# Review of antibody Fv designs against a TIGR02647 family protein

The target is a TIGR02647 family protein from the Pseudomonas syringae group.

Target sequence: MSYTPELVAELEILALFNLGNTQEGLKVHHVAAPTAVAAAQRLFEKGLTTQVDGGYLTSLGLEAAQHAQSLLTILSVSKQAA

Starting Fv, numbered sequentially along each chain: VH: QVQLQESGPGLVKPSETLSLTCTVSGFSVSSYSHHWVRQAPGKGLEWLGVINAAGNSDYNTPFTSRLTISVDTSKNQFSLKLSSVTAADTAVYYCARSYYATLDHWGQGTLVTVSS VL: EIVLTQSPDFQSVTPKEKVTITCRASQSVFSHLHWYQQKPDQSPKLLIKHASTLQSGIPSRFSGSGSGTDFTLTINSLEAEDAATYYCQQSFGYPFTFGQGTKLEIK

Folding the sequences together gives this model.
């Protein structure tokens, strides 16, 4: 198993959600990055978000976003410590 | 074995609601996104909409006011309701499962005729 | 919405010949382009996914290529059973859209 470009793009979208205010939501189409647009659609298809361009996290989406953001935080600490 | 099967009335009167059910077997309806696609006699394929595993839907633009797609996980089914039908809605209706945005399994299709 | 235009609309071909069908998108869909075969009175069947990946169970005479806006489905040695209508479909953006179809007929 490897981190494909598609999976990484999905993780990046999950990392953008505001977990402190889940009513804020997210909308991707204005970002114009084609990989982000496709990733948002795949998250919707997987049942992680409520709309094809983002919307709100579902219960499963919230769990996934929490893991994605926690992992990113842990992996990013070494850059600051340098 | 993965299987999808459409069911519902083959004849619907103008102005009434077309109602179809897709029964899936060999997998859980809650594990995939599901789509409805139709094909008017002698014409090409027209995508109608999708429902995701959590029950959220998105519809093709001409149908946003008339189309409802829903899922019933207890019956392993998803369904289509198209209101205010006209003769232009006469078509073969297909249900399909998607995996990575490809429609990898299709039902056999059911013809719905809109006629007085 | 992303419009897919197929060429040709219709083609009559001799068995064993190489057949090429094209699909042009109105904007880049990257590799999110898929091909389906529909035989008379049957439901569509997925042939090629993500521009070039052959679906399991599909004969190796079928292949797909392209990215961005221009895509090609190739049948390298046409068999009589390949008489069908072929559709491209994009999944880069909602709504999903299909090309108008290409009907292949065997001489």
């Amino acid at each position: 198993m490897s981190y494909t470009p598609e999976l990484v793009a999905e993780l990046e979208i999950l990392a953008l959600f505001n977990l402190g205010n889940t009513q804020e939501g997210l909308k991707v189409h204005h970002v114009a990055a084609p990989t982000a647009v496709a990733a948002a659609q795949r998250l919707f298809e997987k049942g992680l978000t409520t709309q094809v361009d983002g919307g709100y996290l579902t219960s499963l989406g919230l769990e996934a976003a929490q893991h994605a953001q926690s992992l990113l935080t842990i992996l990013s600490v070494s850059k600051q410590a340098a | 074995q993965v299987q999808l099967q459409e069911s519902g009335p083959g004849l619907v009167k103008p102005s009434e609601t077309l109602s179809l059910t897709c029964t899936v077997s060999g997998f859980s309806v809650s594990s995939y996104s599901h789509h409805w696609v139709r094909q008017a006699p002698g014409k090409g394929l027209e995508w109608l909409g999708v429902i995701n595993a959590a029950g959220n839907s998105d519809y093709n633009t001409p149908f946003t006011s008339r189309l409802t797609i829903s899922v019933d996980t207890s019956k392993n089914q998803f369904s289509l309701k198209l209101s205010s039908v006209t003769a232009a809605d006469t078509a073969v209706y297909y249900c399909a499962r998607s995996y990575y945005a490809t429609l990898d399994h299709w039902g056999q299709g059911t013809l719905v005729t809109v006629s007085s | 919405e992303i419009v897919l235009t197929q060429s040709p609309d219709f083609q009559s071909v001799t068995p064993k010949e190489k057949v090429t069908i094209t699909c042009r998108a109105s904007q880049s869909v990257f590799s999110h382009l898929h091909w389906y075969q529909q035989k008379p009175d049957q439901s569509p069947k997925l042939l090629i996914k993500h521009a070039s990946t052959l679906q399991s169970g599909i004969p190796s005479r079928f292949s797909g290529s392209g990215s961005g806006t221009d895509f090609t489905l190739t049948i390298n040695s046409l068999e009589a059973e390949d008489a069908a209508t072929y559709y491209c479909q994009q999944s880069f953006g909602y709504p999903f859209t299909f090309g108008q179809g290409t009907k292949l007929e065997i001489k």

Every structure and binding outcome described here is a computational prediction, not a measurement.

1. The predicted change in binding for heavy-chain A53P is a decrease. In the parent, Ala53 of CDR-H2 only grazes target Glu45 and Gly47. Proline restricts the backbone of a loop, but this design cannot be placed reliably on the target, so no contact explains the loss. The starting design remains the parent.

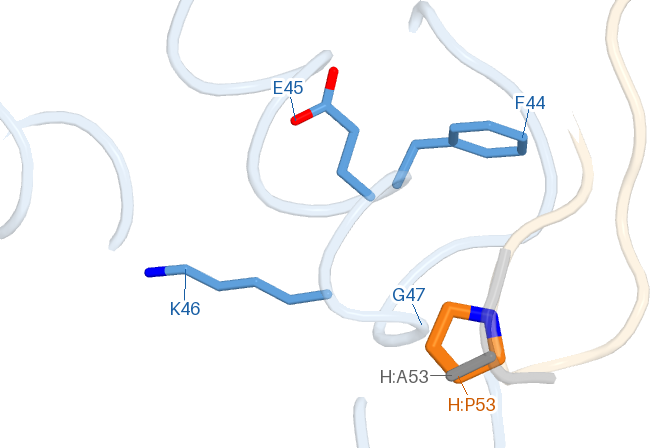
Heavy-chain A53P is laid onto the parent's pose near target Glu45, Lys46 and Gly47, with the old side chain in gray, the new one in orange and target residues in blue. Dashes in these pictures mark polar contacts in a single prediction; the description keeps to bonds found in a majority of the models.

2. Heavy-chain N56S is expected to make the Fv a looser binder than the parent. Asn56, in CDR-H2, rests against target Thr50, whereas the serine design has no dependable bound position. The shorter side chain may fail to reach the threonine. Asn56 stays.

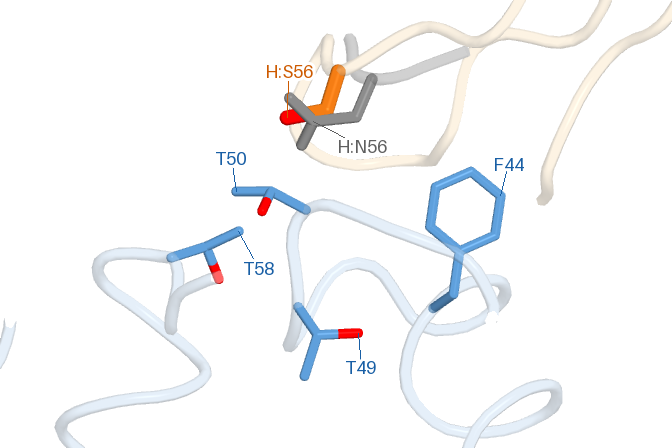
Heavy-chain N56S is shown with target Phe44, Thr49, Thr50 and Thr58.

3. With heavy-chain N56R, predicted binding suffers. A long, positively charged side chain replaces the compact amide beside target Thr50, and the docking becomes uncertain. Taken with the serine result, this suggests that the site prefers a neutral residue of intermediate size. The parent is unchanged.

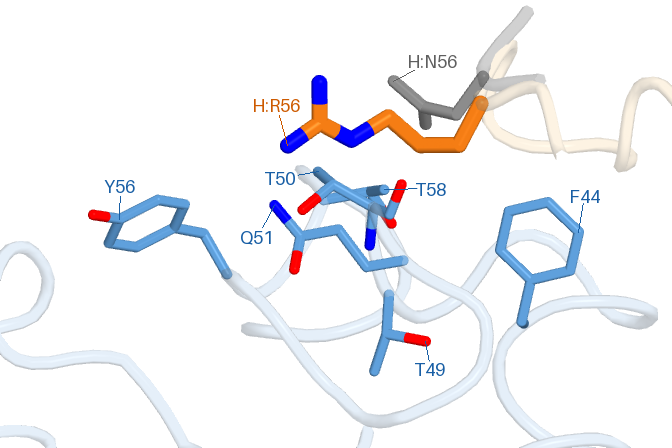
Heavy-chain N56R is overlaid on the parent's pose near target Phe44, Thr50, Gln51 and Tyr56.

4. The heavy-chain S33N design binds the target worse, according to the prediction. Ser33 of CDR-H1 sits against target Glu45, and with asparagine there no trustworthy complex emerges. Both side chains are polar and neutral, so the added bulk is a plausible cause. Ser33 is kept.

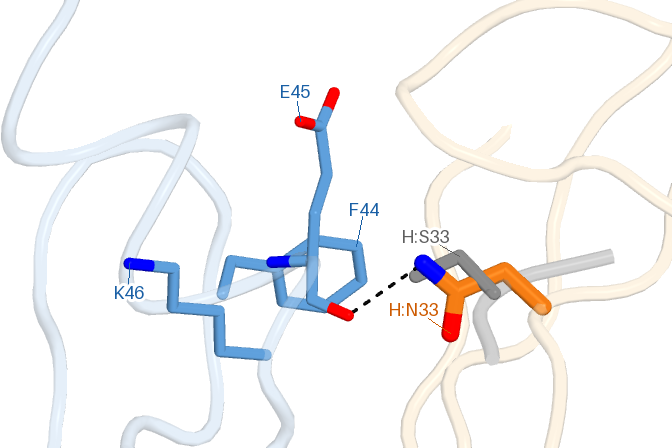
Heavy-chain S33N is shown with target Phe44, Glu45 and Lys46.

5. Were the Fv to take on heavy-chain S57L, the expected result would be a loss of binding. Ser57 of CDR-H2 just brushes target Phe44. Leucine might seem a natural partner for an aromatic ring, but the design is not placed with any certainty, and the original contact is too slight to explain why. The mutation is dropped.

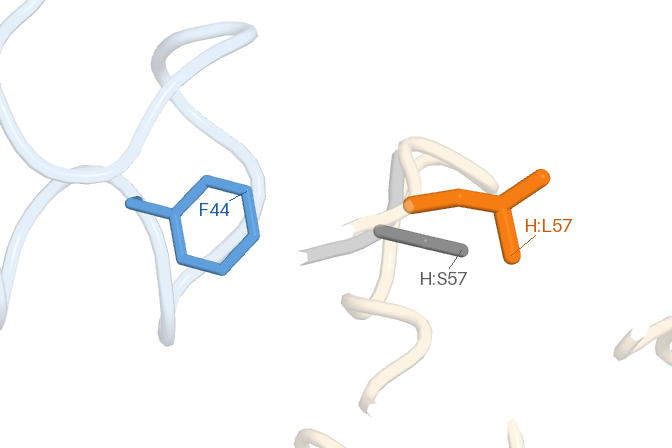
Heavy-chain S57L is shown with target Phe44.

6. Light-chain H32Y versus the parent: the new design is predicted to bind far more tightly. His32 of CDR-L1 makes only glancing contact with target Ala38 and Arg42, while Tyr32 settles against Ala38 on the target helix. Elsewhere, heavy-chain Tyr100 gains contact with target Glu6, and light-chain Tyr94 loses its hydrogen bond to target Glu45. Alanine's small side chain leaves room on a helix surface, and the larger ring probably covers that space better. This design becomes the parent.

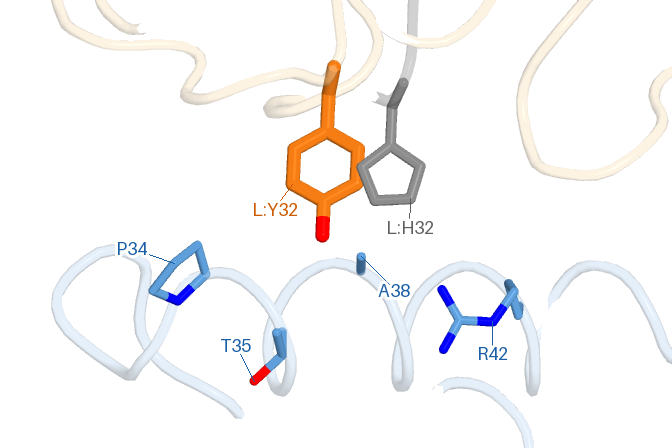
Light-chain H32Y is shown with target Pro34, Thr35, Ala38 and Arg42.

7. For heavy-chain A53P, now made alongside light-chain Tyr32, the computed change in binding is an increase. Ala53 has no consistent target contact in this parent, but Pro53 lies against target Lys46 and Gly47. Heavy-chain Ser33 also gains a hydrogen bond to the backbone of target Glu45. The rigid ring may both supply contact surface and steady CDR-H2. The same mutation fares worse in design 1, so its benefit depends on the background, perhaps because Tyr32 first has to seat the Fv. Pro53 is carried forward.

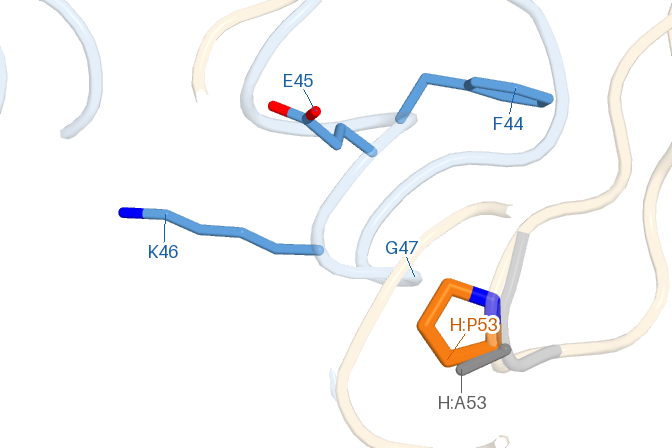
Heavy-chain A53P is shown with target Phe44, Glu45, Lys46 and Gly47.

8. Light-chain S91Y is predicted to make the Fv a far looser binder than the parent. Ser91 of CDR-L3 hydrogen-bonds to target Gln41 through its own backbone, and the tyrosine design has no credible bound arrangement. A backbone bond depends on exact loop placement, which a bulky ring could disturb. Ser91 stays.

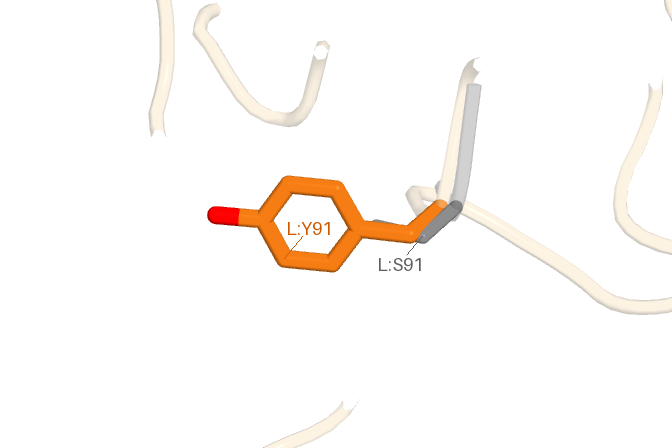
Light-chain S91Y is shown with no target residue close enough to be drawn.

9. As for heavy-chain A101S, modelled binding improves. Ala101 of CDR-H3 bonds to target Glu45 through its backbone alone. Serine keeps that bond and adds side-chain hydrogen bonds to target Gln41 and Glu45. In exchange, heavy-chain Ser98 and the backbone of heavy-chain Tyr100 give up their bonds to Glu45. The trade appears worthwhile, probably because a small hydroxyl can link polar residues a helical turn apart without crowding them. This design becomes the parent.

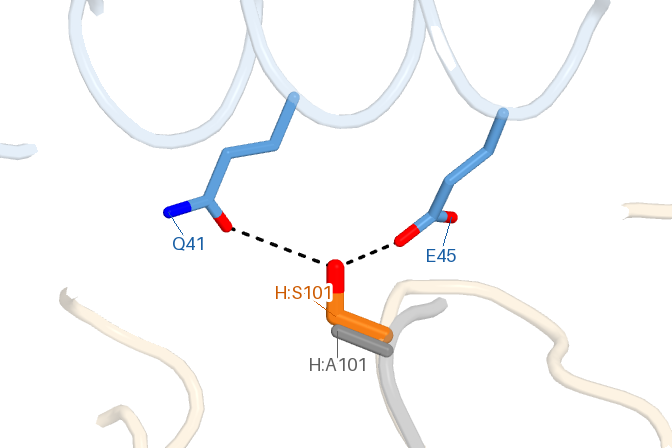
Heavy-chain A101S is shown with target Gln41 and Glu45.

10. The heavy-chain S33Q design is expected to bind the target far worse. In this parent, Ser33 both touches target Glu45 and hydrogen-bonds to its backbone, while glutamine leaves the complex unresolved. Asparagine and glutamine both lose ground here, which suggests a gap too narrow for an amide side chain. Ser33 is retained.

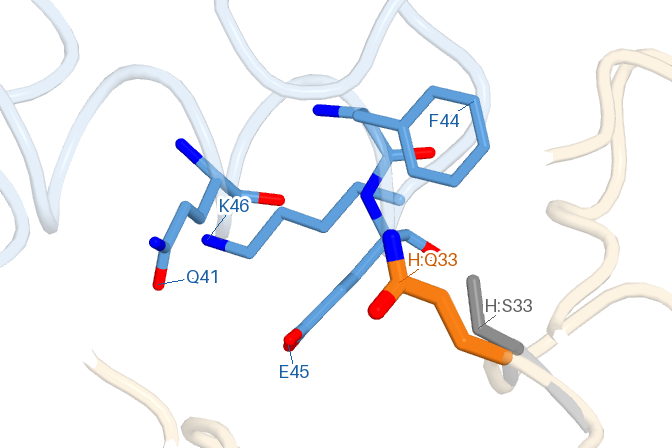
Heavy-chain S33Q is laid onto the parent's pose near target Gln41, Phe44, Glu45 and Lys46.

11. Were the Fv to carry heavy-chain N56H, predicted binding would be about unchanged. Asn56 now contacts target Phe44 as well as Thr50. Histidine keeps only the Thr50 contact, and heavy-chain Ser101 loses its hydrogen bond to target Gln41. The contacts do not explain why these losses cost so little. Histidine may be a closer stand-in for asparagine than serine or arginine, although those designs have a different parent. Asn56 stays.

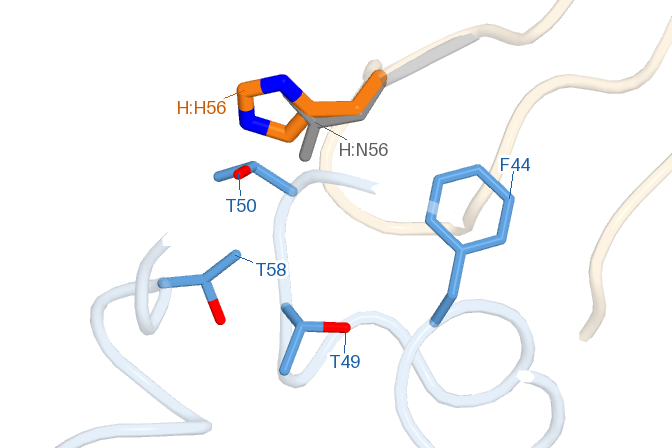
Heavy-chain N56H is shown with target Phe44, Thr49, Thr50 and Thr58.

12. Set against the parent, the light-chain Y94K design is computed to bind more weakly. Tyr94 of CDR-L3 lies against target Gln41 and Val52, and lysine trades that packing for a salt bridge to target Asp53. Heavy-chain Asp58 gains a hydrogen bond to the backbone of target Val52, but also comes close to the like-charged Asp53. Heavy-chain Pro53 picks up contact with target Glu45, while heavy-chain Ser33 loses its bond to that residue's backbone and heavy-chain Tyr100 leaves target Glu6. The new interactions apparently cannot repay the lost contacts and the likely repulsion. Tyr94 is kept.

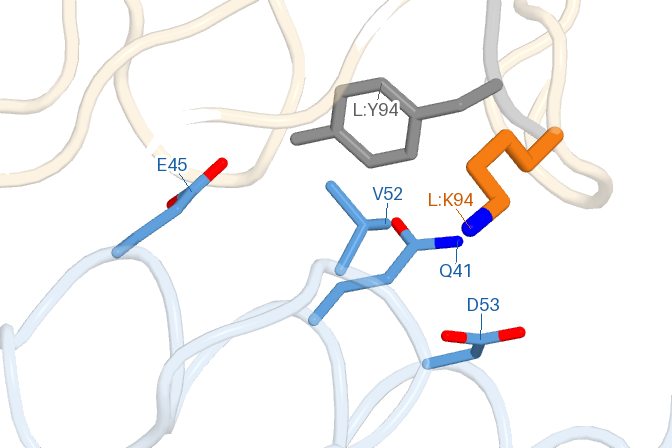
Light-chain Y94K is shown with target Gln41, Glu45, Val52 and Asp53.

13. The predicted change in binding for heavy-chain N52Q is a large decrease. Asn52 of CDR-H2 hydrogen-bonds to the backbone of target Phe44 and Thr49 while nestling against Phe44 and Gly47. The glutamine design finds no well-defined position. It offers the same amide one methylene farther out, which probably overshoots backbone partners that have little freedom to move. Asn52 stays.

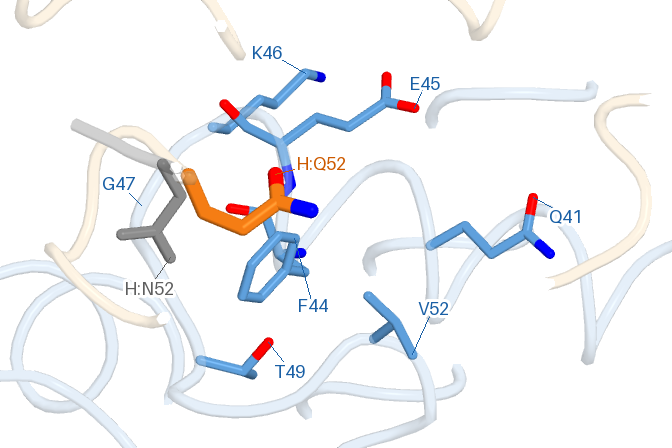
Heavy-chain N52Q is overlaid on the parent's pose near target Phe44, Gly47 and Thr49.

14. Heavy-chain P53T is expected to leave the Fv a looser binder than the parent. Proline fits closely against target Lys46 and Gly47, whereas threonine only skims them. The bond from heavy-chain Ser33 to the backbone of target Glu45 also disappears. That bond arrives with proline in design 7 and leaves with it here, supporting the idea that the ring helps position the neighbouring contacts. Pro53 is retained.

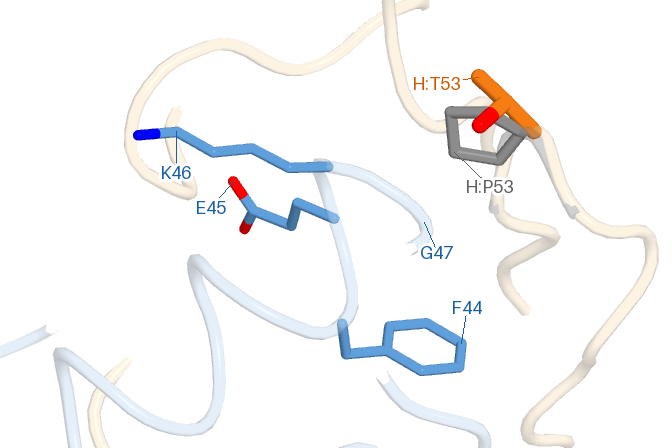
Heavy-chain P53T is shown with target Phe44, Glu45, Lys46 and Gly47.

15. With heavy-chain S101D, computed binding suffers badly. Ser101 hydrogen-bonds to target Gln41 and Glu45, but the aspartate design cannot be docked convincingly. A carboxylate cannot donate a hydrogen bond as a hydroxyl does, and it would probably repel Glu45. Since alanine is tolerated here, charge or added size is a likelier cause than the missing hydroxyl alone. Ser101 stays.

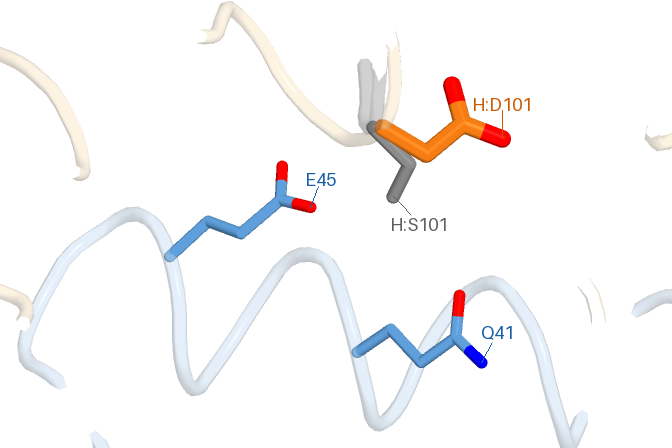
Heavy-chain S101D is laid onto the parent's pose beside target Gln41 and Glu45.

16. The light-chain Y94L design binds far worse, by prediction. Tyrosine spans target Gln41 and Val52, and with leucine no reliable binding mode remains. Hydrophobicity alone seems insufficient: both leucine and lysine fall short, which points to a need for tyrosine's flat ring, its hydroxyl or both. The parent is unchanged.

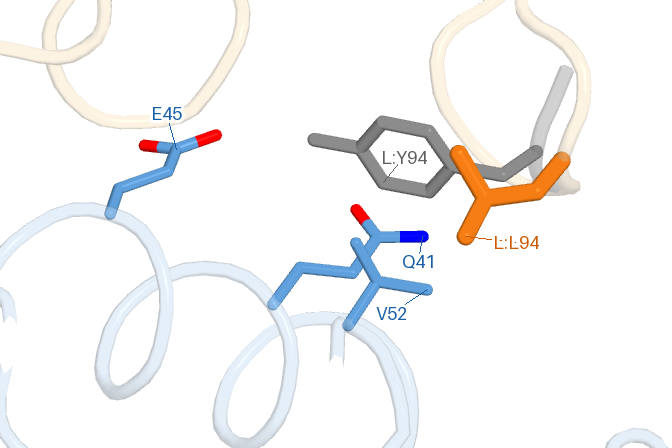
Light-chain Y94L is overlaid on the parent's pose near target Gln41, Glu45 and Val52.

The best design overall is design 9, which carries light-chain H32Y + heavy-chain A53P + heavy-chain A101S and is predicted to bind far better than the starting Fv.

Final sequence: VH: QVQLQESGPGLVKPSETLSLTCTVSGFSVSSYSHHWVRQAPGKGLEWLGVINPAGNSDYNTPFTSRLTISVDTSKNQFSLKLSSVTAADTAVYYCARSYYSTLDHWGQGTLVTVSS VL: EIVLTQSPDFQSVTPKEKVTITCRASQSVFSYLHWYQQKPDQSPKLLIKHASTLQSGIPSRFSGSGSGTDFTLTINSLEAEDAATYYCQQSFGYPFTFGQGTKLEIK

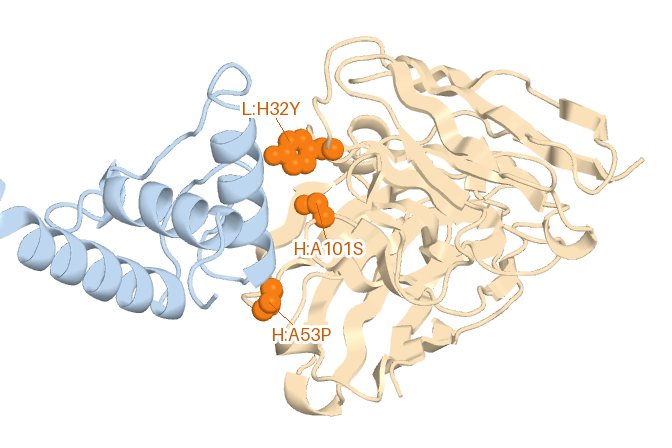
The whole final complex is shown with the target in pale blue, the Fv in pale orange and the side chains that differ from the start as orange spheres.

The predictions favor a binder that meets target Gln41, Phe44, Glu45 and the following loop with short, neutral side chains. On the heavy chain, that means Ser33 against Glu45, Ser101 linking Gln41 and Glu45, and Asn52 bonded to the target backbone. Light-chain Ser91 reaches Gln41 through its own backbone. Heavy-chain Pro53 suits target Lys46 and Gly47, though its benefit appears only with light-chain Tyr32 present. Heavy-chain position 56, beside target Thr50, accepts asparagine or histidine.

Around this polar centre, the predictions favor aromatic rings: light-chain Tyr32 over target Pro34 and Ala38, and light-chain Tyr94 across target Gln41 and Val52. Light-chain Phe30 and Phe92 and heavy-chain Val50, Ala54, Asp58 and Tyr100 also contact the target, but no design tests alternatives to them.

The predictions argue against longer side chains at heavy-chain positions 33 and 52, bulk at light-chain position 91, a negative charge facing target Glu45, and non-aromatic replacements for light-chain Tyr94. In the starting background, they also disfavor serine or arginine at heavy-chain position 56 and leucine at heavy-chain position 57.